Student: A histidine sits beside a phenylalanine in a loop of our target, an HK97 gp10 family phage protein from Agrobacterium.

The target sequence is: MADNNDALAFFDNIIHTGATTKSVDHVQKVLDGITEQRKIAEKMIKEKQKVFSKFDWATAINGPNGLVYKVKIGHFPITIGKGSSWEVKSIEDVIKVYDMAEKVIKEDIGGIRAAIIKRAEERGKRISENKGKKA

The starting 65-residue minibinder is: MNKFESEEYTSQDYLEMAEYYYKKGYLDKEEVLEYLYLAKSYAKEKGLKFTKREKKLYDRVLKAL

In silico complex, binder last:
């Protein structure tokens, strides 16, 4: 019957490391970043700080009715749905963006995990090509 | 520089972010190299050379890889 599947199941059913750790690393790095950025935003609310640092994913922008926030997921931002950045009216809403992005990634909605990995691999290819152009 | 109304990063910003994120483990080697290339690209686009501080930071980050 499916002898190949039985043999592979043996190896998969014991604790293992290997070929999938690379893909988990990219996705887990995004999830870890979300956790850190949420903590920063929560501290800002507690301390009544209105402006993010340049090291943060969110940016305060002067809008016609006061501060608004442009939010991205990651320093090389990922795309979720049709967008890769979003404008919200409060730091509390920045946190809601982080919470929802975390959910999308954990549940692999729309194949987001594969997209994260593919973008990271494409970035590596562009870096290699640019290295060859350095004179 | 006040960052309220700007999303544009300068060479110094890219270099500081590269070092900060690499030390935190947020970026892999390839991502750090992209930040270094963005720093050089910004300087070239603006017709600028790295300052002494920027050159030291660039070399320090590159050596750490």
């Amino acid at each position: 019957m499916a002898d190949n599947n039985d043999a592979l199941a043996f190896f998969d059913n014991i604790i293992h490391t290997g070929a999938t750790t690379k893909s988990v690393d990219h996705v887990q790095k995004v999830l870890d970043g979300i956790t850190e950025q949420r903590k920063i935003a929560e501290k800002m609310i507690k301390e009544k700080q209105k402006v993010f640092s340049k090291f943060d994913w969110a940016t305060a922008i002067n809008g016609p009715n006061g501060l608004v926030y442009k939010v991205k997921i990651g320093h090389f931002p990922i795309t979720i749905g049709k967008g890769s950045s979003w404008e919200v009216k409060s730091i509390e809403d920045v946190i809601k963006v982080y919470d929802m992005a975390e959910k999308v990634i954990k549940e692999d909605i729309g194949g987001i995990r594969a997209a994260i990995i593919k973008r990271a691999e494409e970035r590596g290819k562009r870096i290699s090509e640019n290295k060859g152009k350095k004179a | 520089m006040n960052k309220f109304e700007s999303e544009e990063y300068t060479s110094q910003d890219y270099l500081e972010m590269a070092e900060y994120y690499y030390k935190k483990g947020y970026l892999d080697k390839e991502e750090v190299l992209e930040y270094l290339y963005l720093a050089k690209s910004y300087a070239k686009e603006k017709g600028l050379k790295f300052t002494k501080r920027e050159k030291k930071l660039y070399d320090r980050v590159l050596k750490a890889l």

Tutor: All structures and binding effects here are computed predictions, not laboratory measurements.

Student: The starting binder has no reliable pose, so its E34 has no assignable contacts. Is the mutation E34K predicted to be an improvement?

Tutor: No, a step backward. The pose stays uncertain, leaving no contacts to explain why.

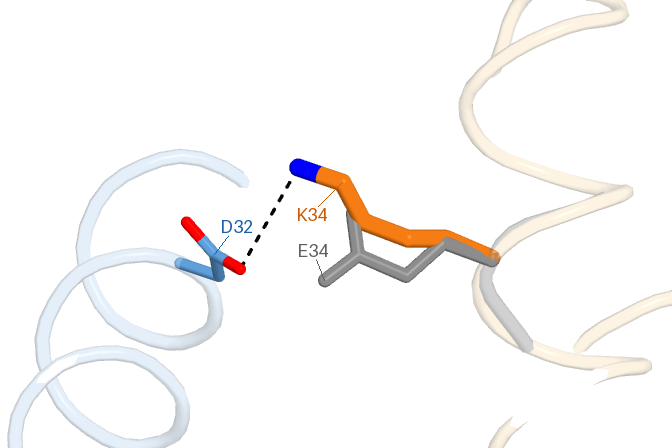
E34K near target D32, with the old binder overlaid on the new pose: old side chain gray, new orange, target blue. These views use one predicted model apiece and draw its polar contacts as dashes; the text follows the consensus of the predictions, so the two can differ.

Student: How does predicted binding shift with M1Q, in a loop of that same unplaced binder?

Tutor: Sharply upward, making this the running best. Q1 has no stable target contact, so the gain is unexplained.

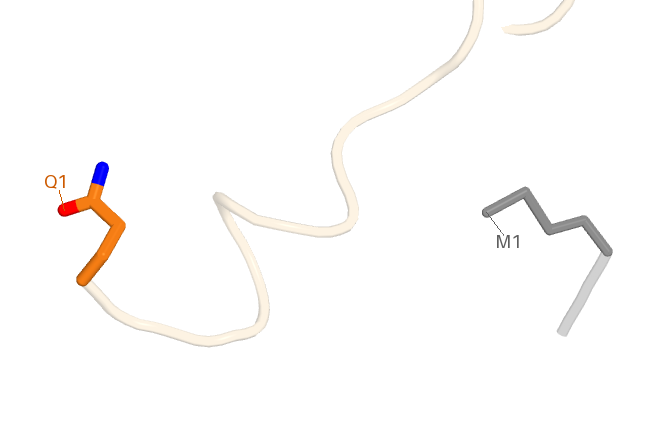
M1Q, with the old binder overlaid on the new pose and no target residue nearby.

Student: Binder Y20 rests on target F55, while E30 grazes target G124 and I127. Do Y20H and E30D improve predicted binding?

Tutor: No, they make it worse. Both keep similar contacts, but the pose moves. Despite gains elsewhere, binder Y26 and L27 leave target H75 and binder E31 leaves target F76, which may explain the decline.

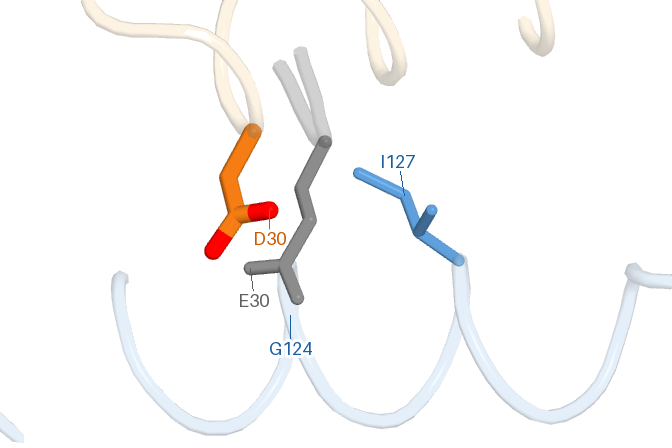
E30D with target G124 and I127.

Student: Binder M17, in the first helix, lies against target F55; S6 and R53 lack steady partners. Are S6E, M17R and R53E a predicted improvement?

Tutor: Yes, and all carry forward. R17 still meets target F55 and adds a hydrogen bond to the target's K54 backbone, though the pose shifts and binder D13 loses its salt bridge to that lysine. Arginine's long stem and polar tip may suit this spot, but its effect isn't isolated.

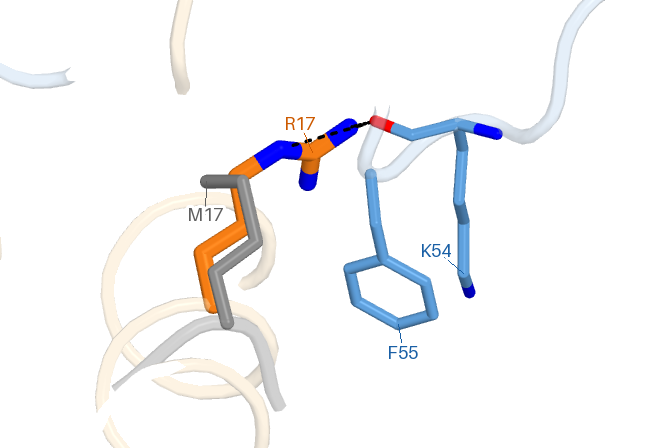
M17R with target K54 and F55.

Student: Binder loop residues K3 and E6 have no lasting contacts. How does modelled binding shift with K3F and E6N?

Tutor: Upward, giving a new running best. F3 finds no steady partner and N6 only brushes target P77, so the contacts explain little.

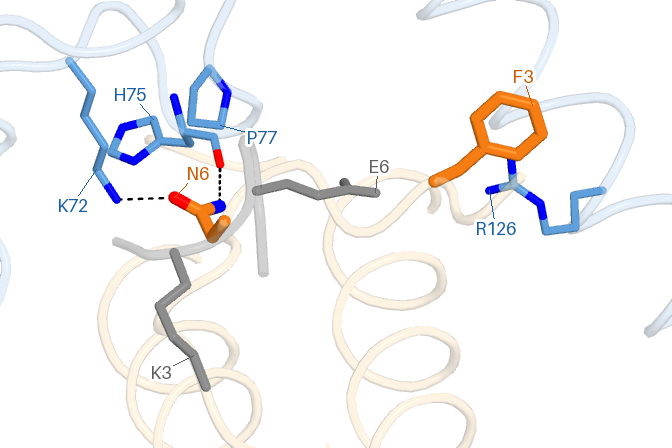
K3F and E6N with target K72, H75, P77 and R126, the old binder overlaid on the new pose.

Student: In the binder's second helix, E31 forms a salt bridge with target K29 and leans on target F76. Does E31L improve predicted binding?

Tutor: No, it makes it much worse. L31 meets target H75 and F76 in a shifted pose that pulls binder Y26 and L27 off the histidine. Leucine cannot pair with lysine's charge, which probably matters.

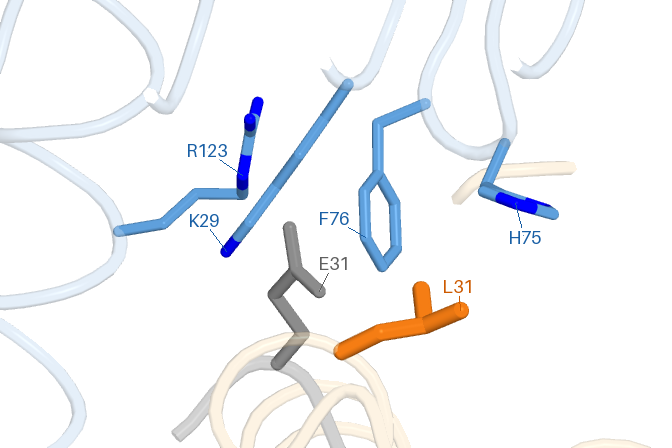
E31L with target K29, H75, F76 and R123.

Student: Binder E8 has no steady partner, E16 pairs with target K54, and L27 touches target H75. Are E8D, E16R and L27A expected to beat the running best?

Tutor: No, a large step backward, with no reliable pose. Arginine may repel the lysine, and alanine may be too short to reach the histidine.

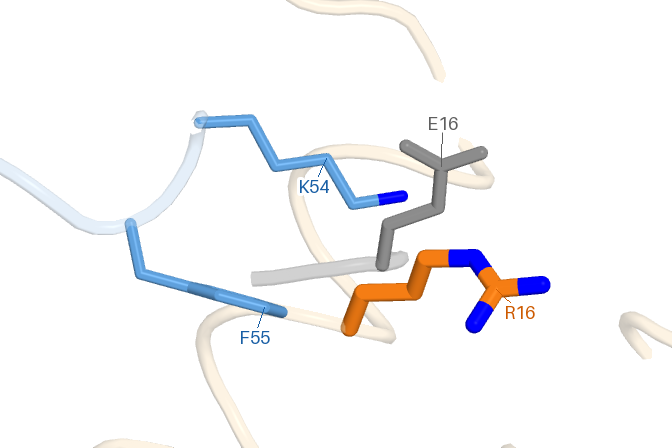
E16R with target K54 and F55.

Student: Binder loop residues Y26 and L27 both contact target H75, and Y26 also meets target E36. How does predicted binding shift with Y26H and L27Q?

Tutor: Steeply downward, and the placement becomes uncertain. The histidine may need bulky, largely nonpolar neighbors.

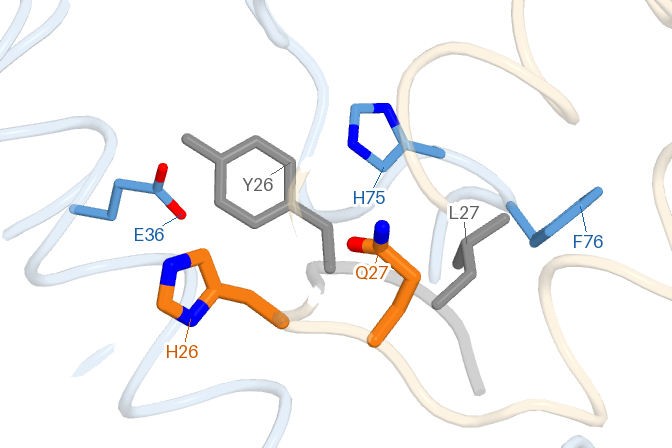
Y26H and L27Q with target E36, H75 and F76.

Student: Does E16D, shortening the binder's acidic partner for target K54, improve computed binding?

Tutor: No, it's roughly neutral, so E16 stays. D16 keeps the salt bridge, suggesting that charge matters more than length here.

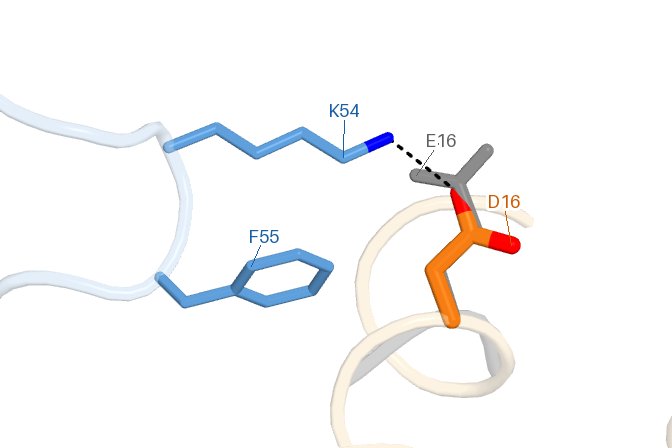
E16D with target K54 and F55.

Student: Binder L33 lies against target I127, while E8 still lacks a partner. Are E8Y and L33I a predicted improvement?

Tutor: No, a step backward. Y8 makes no lasting contact and I33 still meets target I127. Binder Y9 loses a hydrogen bond to target K72, a possible cause that can't be pinned on either mutation.

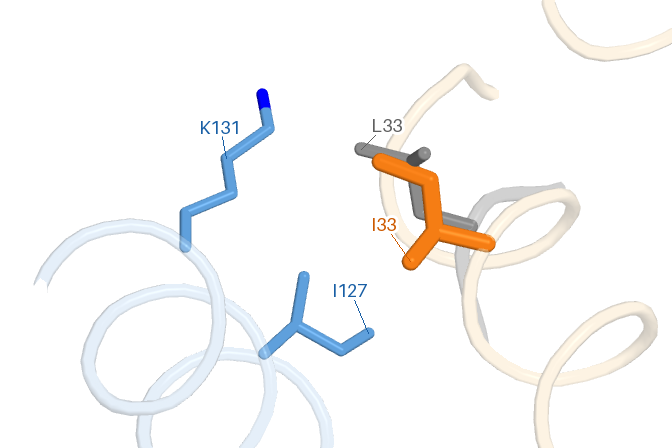
L33I with target I127 and K131.

Student: Binder E5 grazes target P77, and L33 meets target I127. Binder Y35 nestles against target H75 and F76, hydrogen bonding to the histidine's backbone. How does modelled binding shift with E5D, L33F and Y35D?

Tutor: Far downward, with no dependable pose. Losing tyrosine's ring and hydroxyl is a plausible cause, but this trial doesn't separate the mutations.

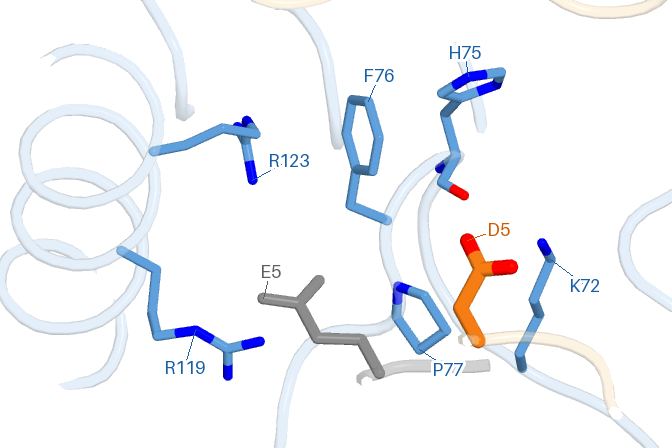
E5D with target residues including K72, P77 and R119.

Student: Binder E5 only brushes target P77, as E30 does target G124 and I127. Do E5Y and E30D improve predicted binding?

Tutor: No, they're roughly neutral and aren't kept. Y5 settles against target F76 and R119, and D30 forms a salt bridge with target K131. These contacts may merely repay the cost of displacing water.

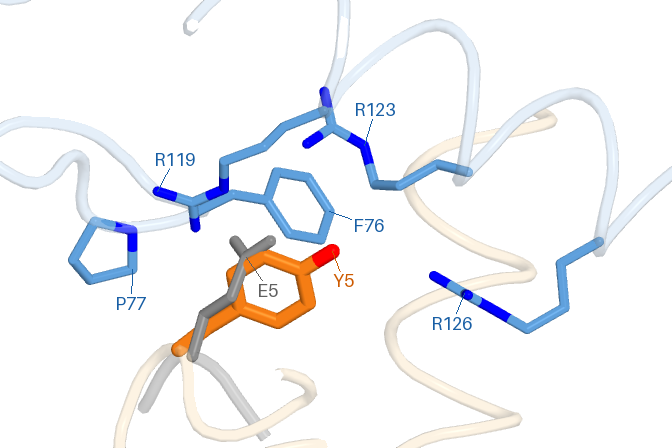
E5Y with target residues including F76, P77 and R119.

Student: Binder E34 lies along target F76 and R123 and pairs with target R126. Is E34R predicted to improve on the running best?

Tutor: No, a major step backward. The pose becomes unreliable, plausibly because a positive charge now faces the target's arginines.

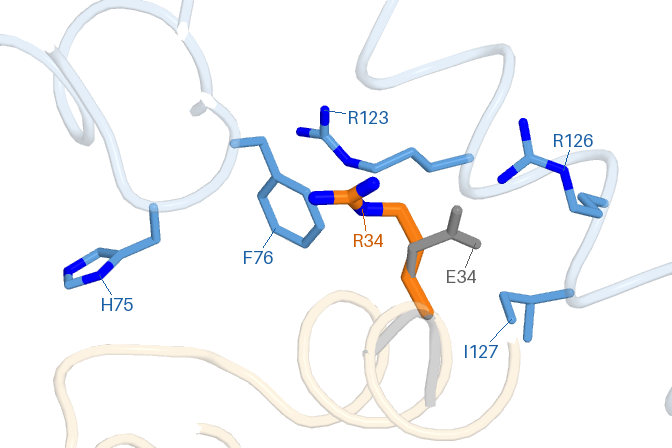
E34R overlaid on the earlier pose, near target F76, R123 and R126.

Student: Binder Y21 touches target F55 and H75 and hydrogen bonds to the former's backbone; binder L27 also meets that histidine. How does expected binding shift with Y21S and L27H?

Tutor: Strongly downward, leaving no trustworthy pose. Serine probably cannot span both target residues, and replacing the leucine may cost nonpolar contact too.

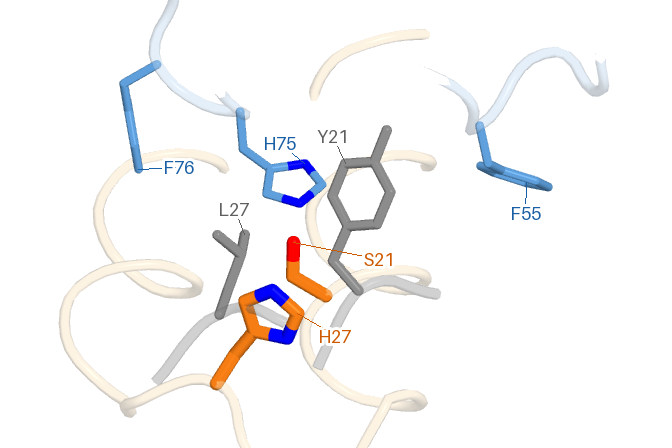
Y21S and L27H overlaid on the earlier pose, with target F55, H75 and F76.

Student: Binder E30 skims target G124 and I127. Does E30M improve predicted binding?

Tutor: No, it's about neutral, and E30 stays. M30 does rest on target I127, so this position seems tolerant but contributes little.

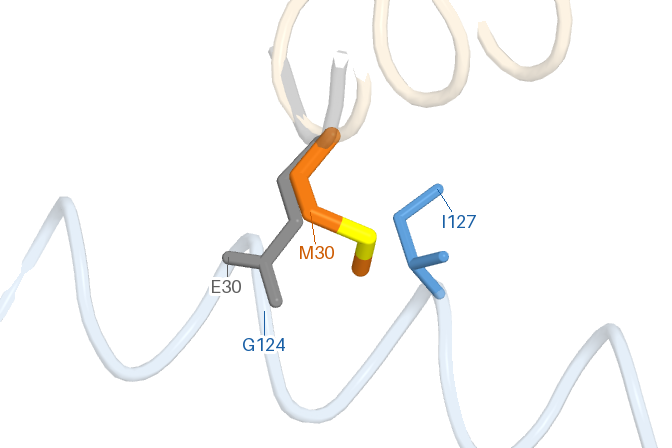
E30M with target G124 and I127.

Student: Is E31W, replacing the binder's glutamate against target K29 and F76, a predicted improvement?

Tutor: No, a big step backward, without a reliable pose. Both leucine and tryptophan fare badly here, suggesting that hydrophobic bulk cannot replace the salt bridge.

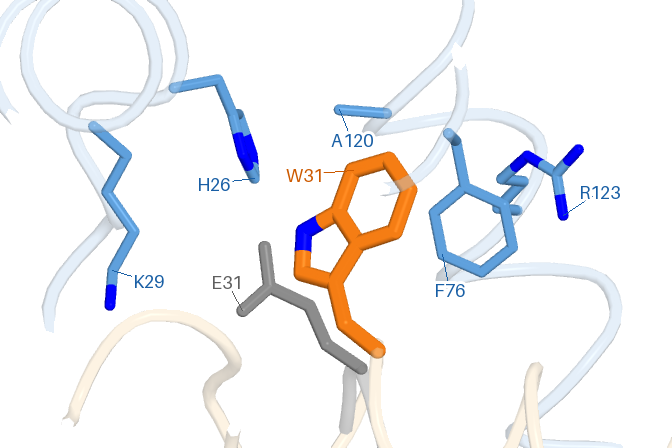
E31W with target residues including H26, K29 and F76.

Student: Binder R17 contacts target F55 and the K54 backbone; binder E34 contacts target F76, R123 and R126. How does computed binding shift with R17Y and E34I?

Tutor: Far downward. Y17 keeps those contacts, while I34 meets target F76, R123 and I127 without the salt bridge to R126. The pose moves, and binder L33 leaves target I127. The lost charge pair is a likely cause, consistent with E34R, though R17Y may contribute.

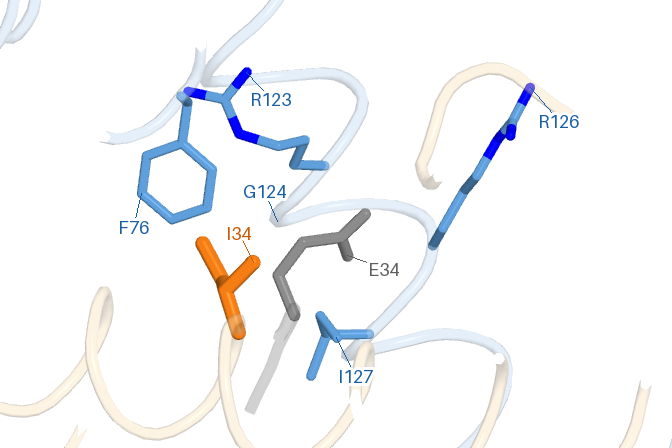
E34I with target residues including F76, R123, R126 and I127.

Student: Binder F3 has no steady partner, and Y37 rests against target R126. Do F3L and Y37F improve predicted binding?

Tutor: Yes, and both are kept. F37 stays against target R126, which L3 now grazes. Target K72 trades its hydrogen bond with binder Y9 for a salt bridge with binder E8. The hydroxyl at position 37 seems dispensable, but neither mutation can take sole credit.

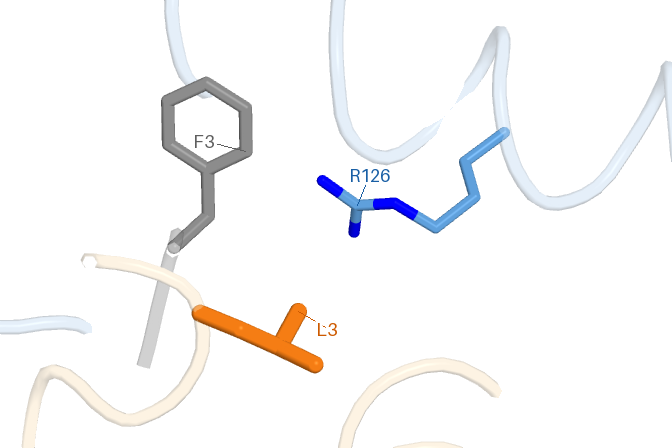
F3L with target R126.

Student: Which design is best overall?

Tutor: That one, predicted to bind far better than the start, with a confidently modelled interface. It carries M1Q, K3L, S6N, M17R, Y37F and R53E.

Its sequence is: QNLFENEEYTSQDYLERAEYYYKKGYLDKEEVLEYLFLAKSYAKEKGLKFTKEEKKLYDRVLKAL

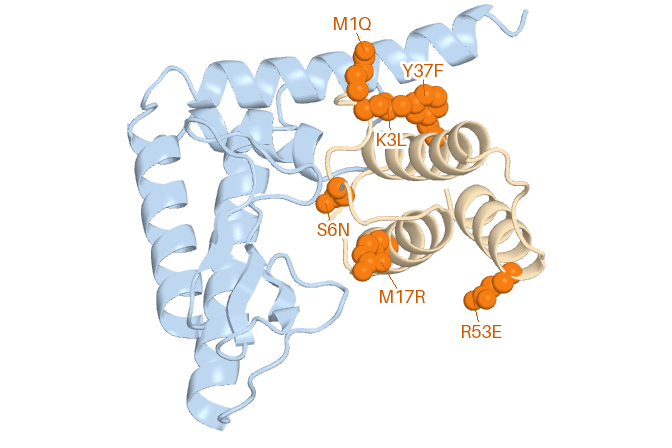
The final complex, target pale blue and binder pale orange, with side chains that differ from the start as orange spheres.

Student: What does this target want from a binder?

Tutor: The predictions favor aromatic and nonpolar side chains around target F55, H75 and F76, supplied by binder Y20, Y21, Y26, L27 and Y35. Binder R17, Y21, Y35 and N6 add hydrogen bonds to the target's backbone, while L33 covers target I127 and F37 lies against target R126.

Around that core, they favor acids facing the target's positive charges: binder E31 with target K29, E34 with target R126, and either glutamate or aspartate at 16 with target K54. Binder E5, E8 and D28 also pair with target R119, K72 and K29, respectively, though their individual worth is unclear.

The predictions argue against removing or reversing the charges at binder positions 16, 31 and 34, and against smaller or more polar residues around target H75, although much of that evidence comes from combined mutations. Extra contacts at binder positions 5 and 30 bring no clear predicted gain.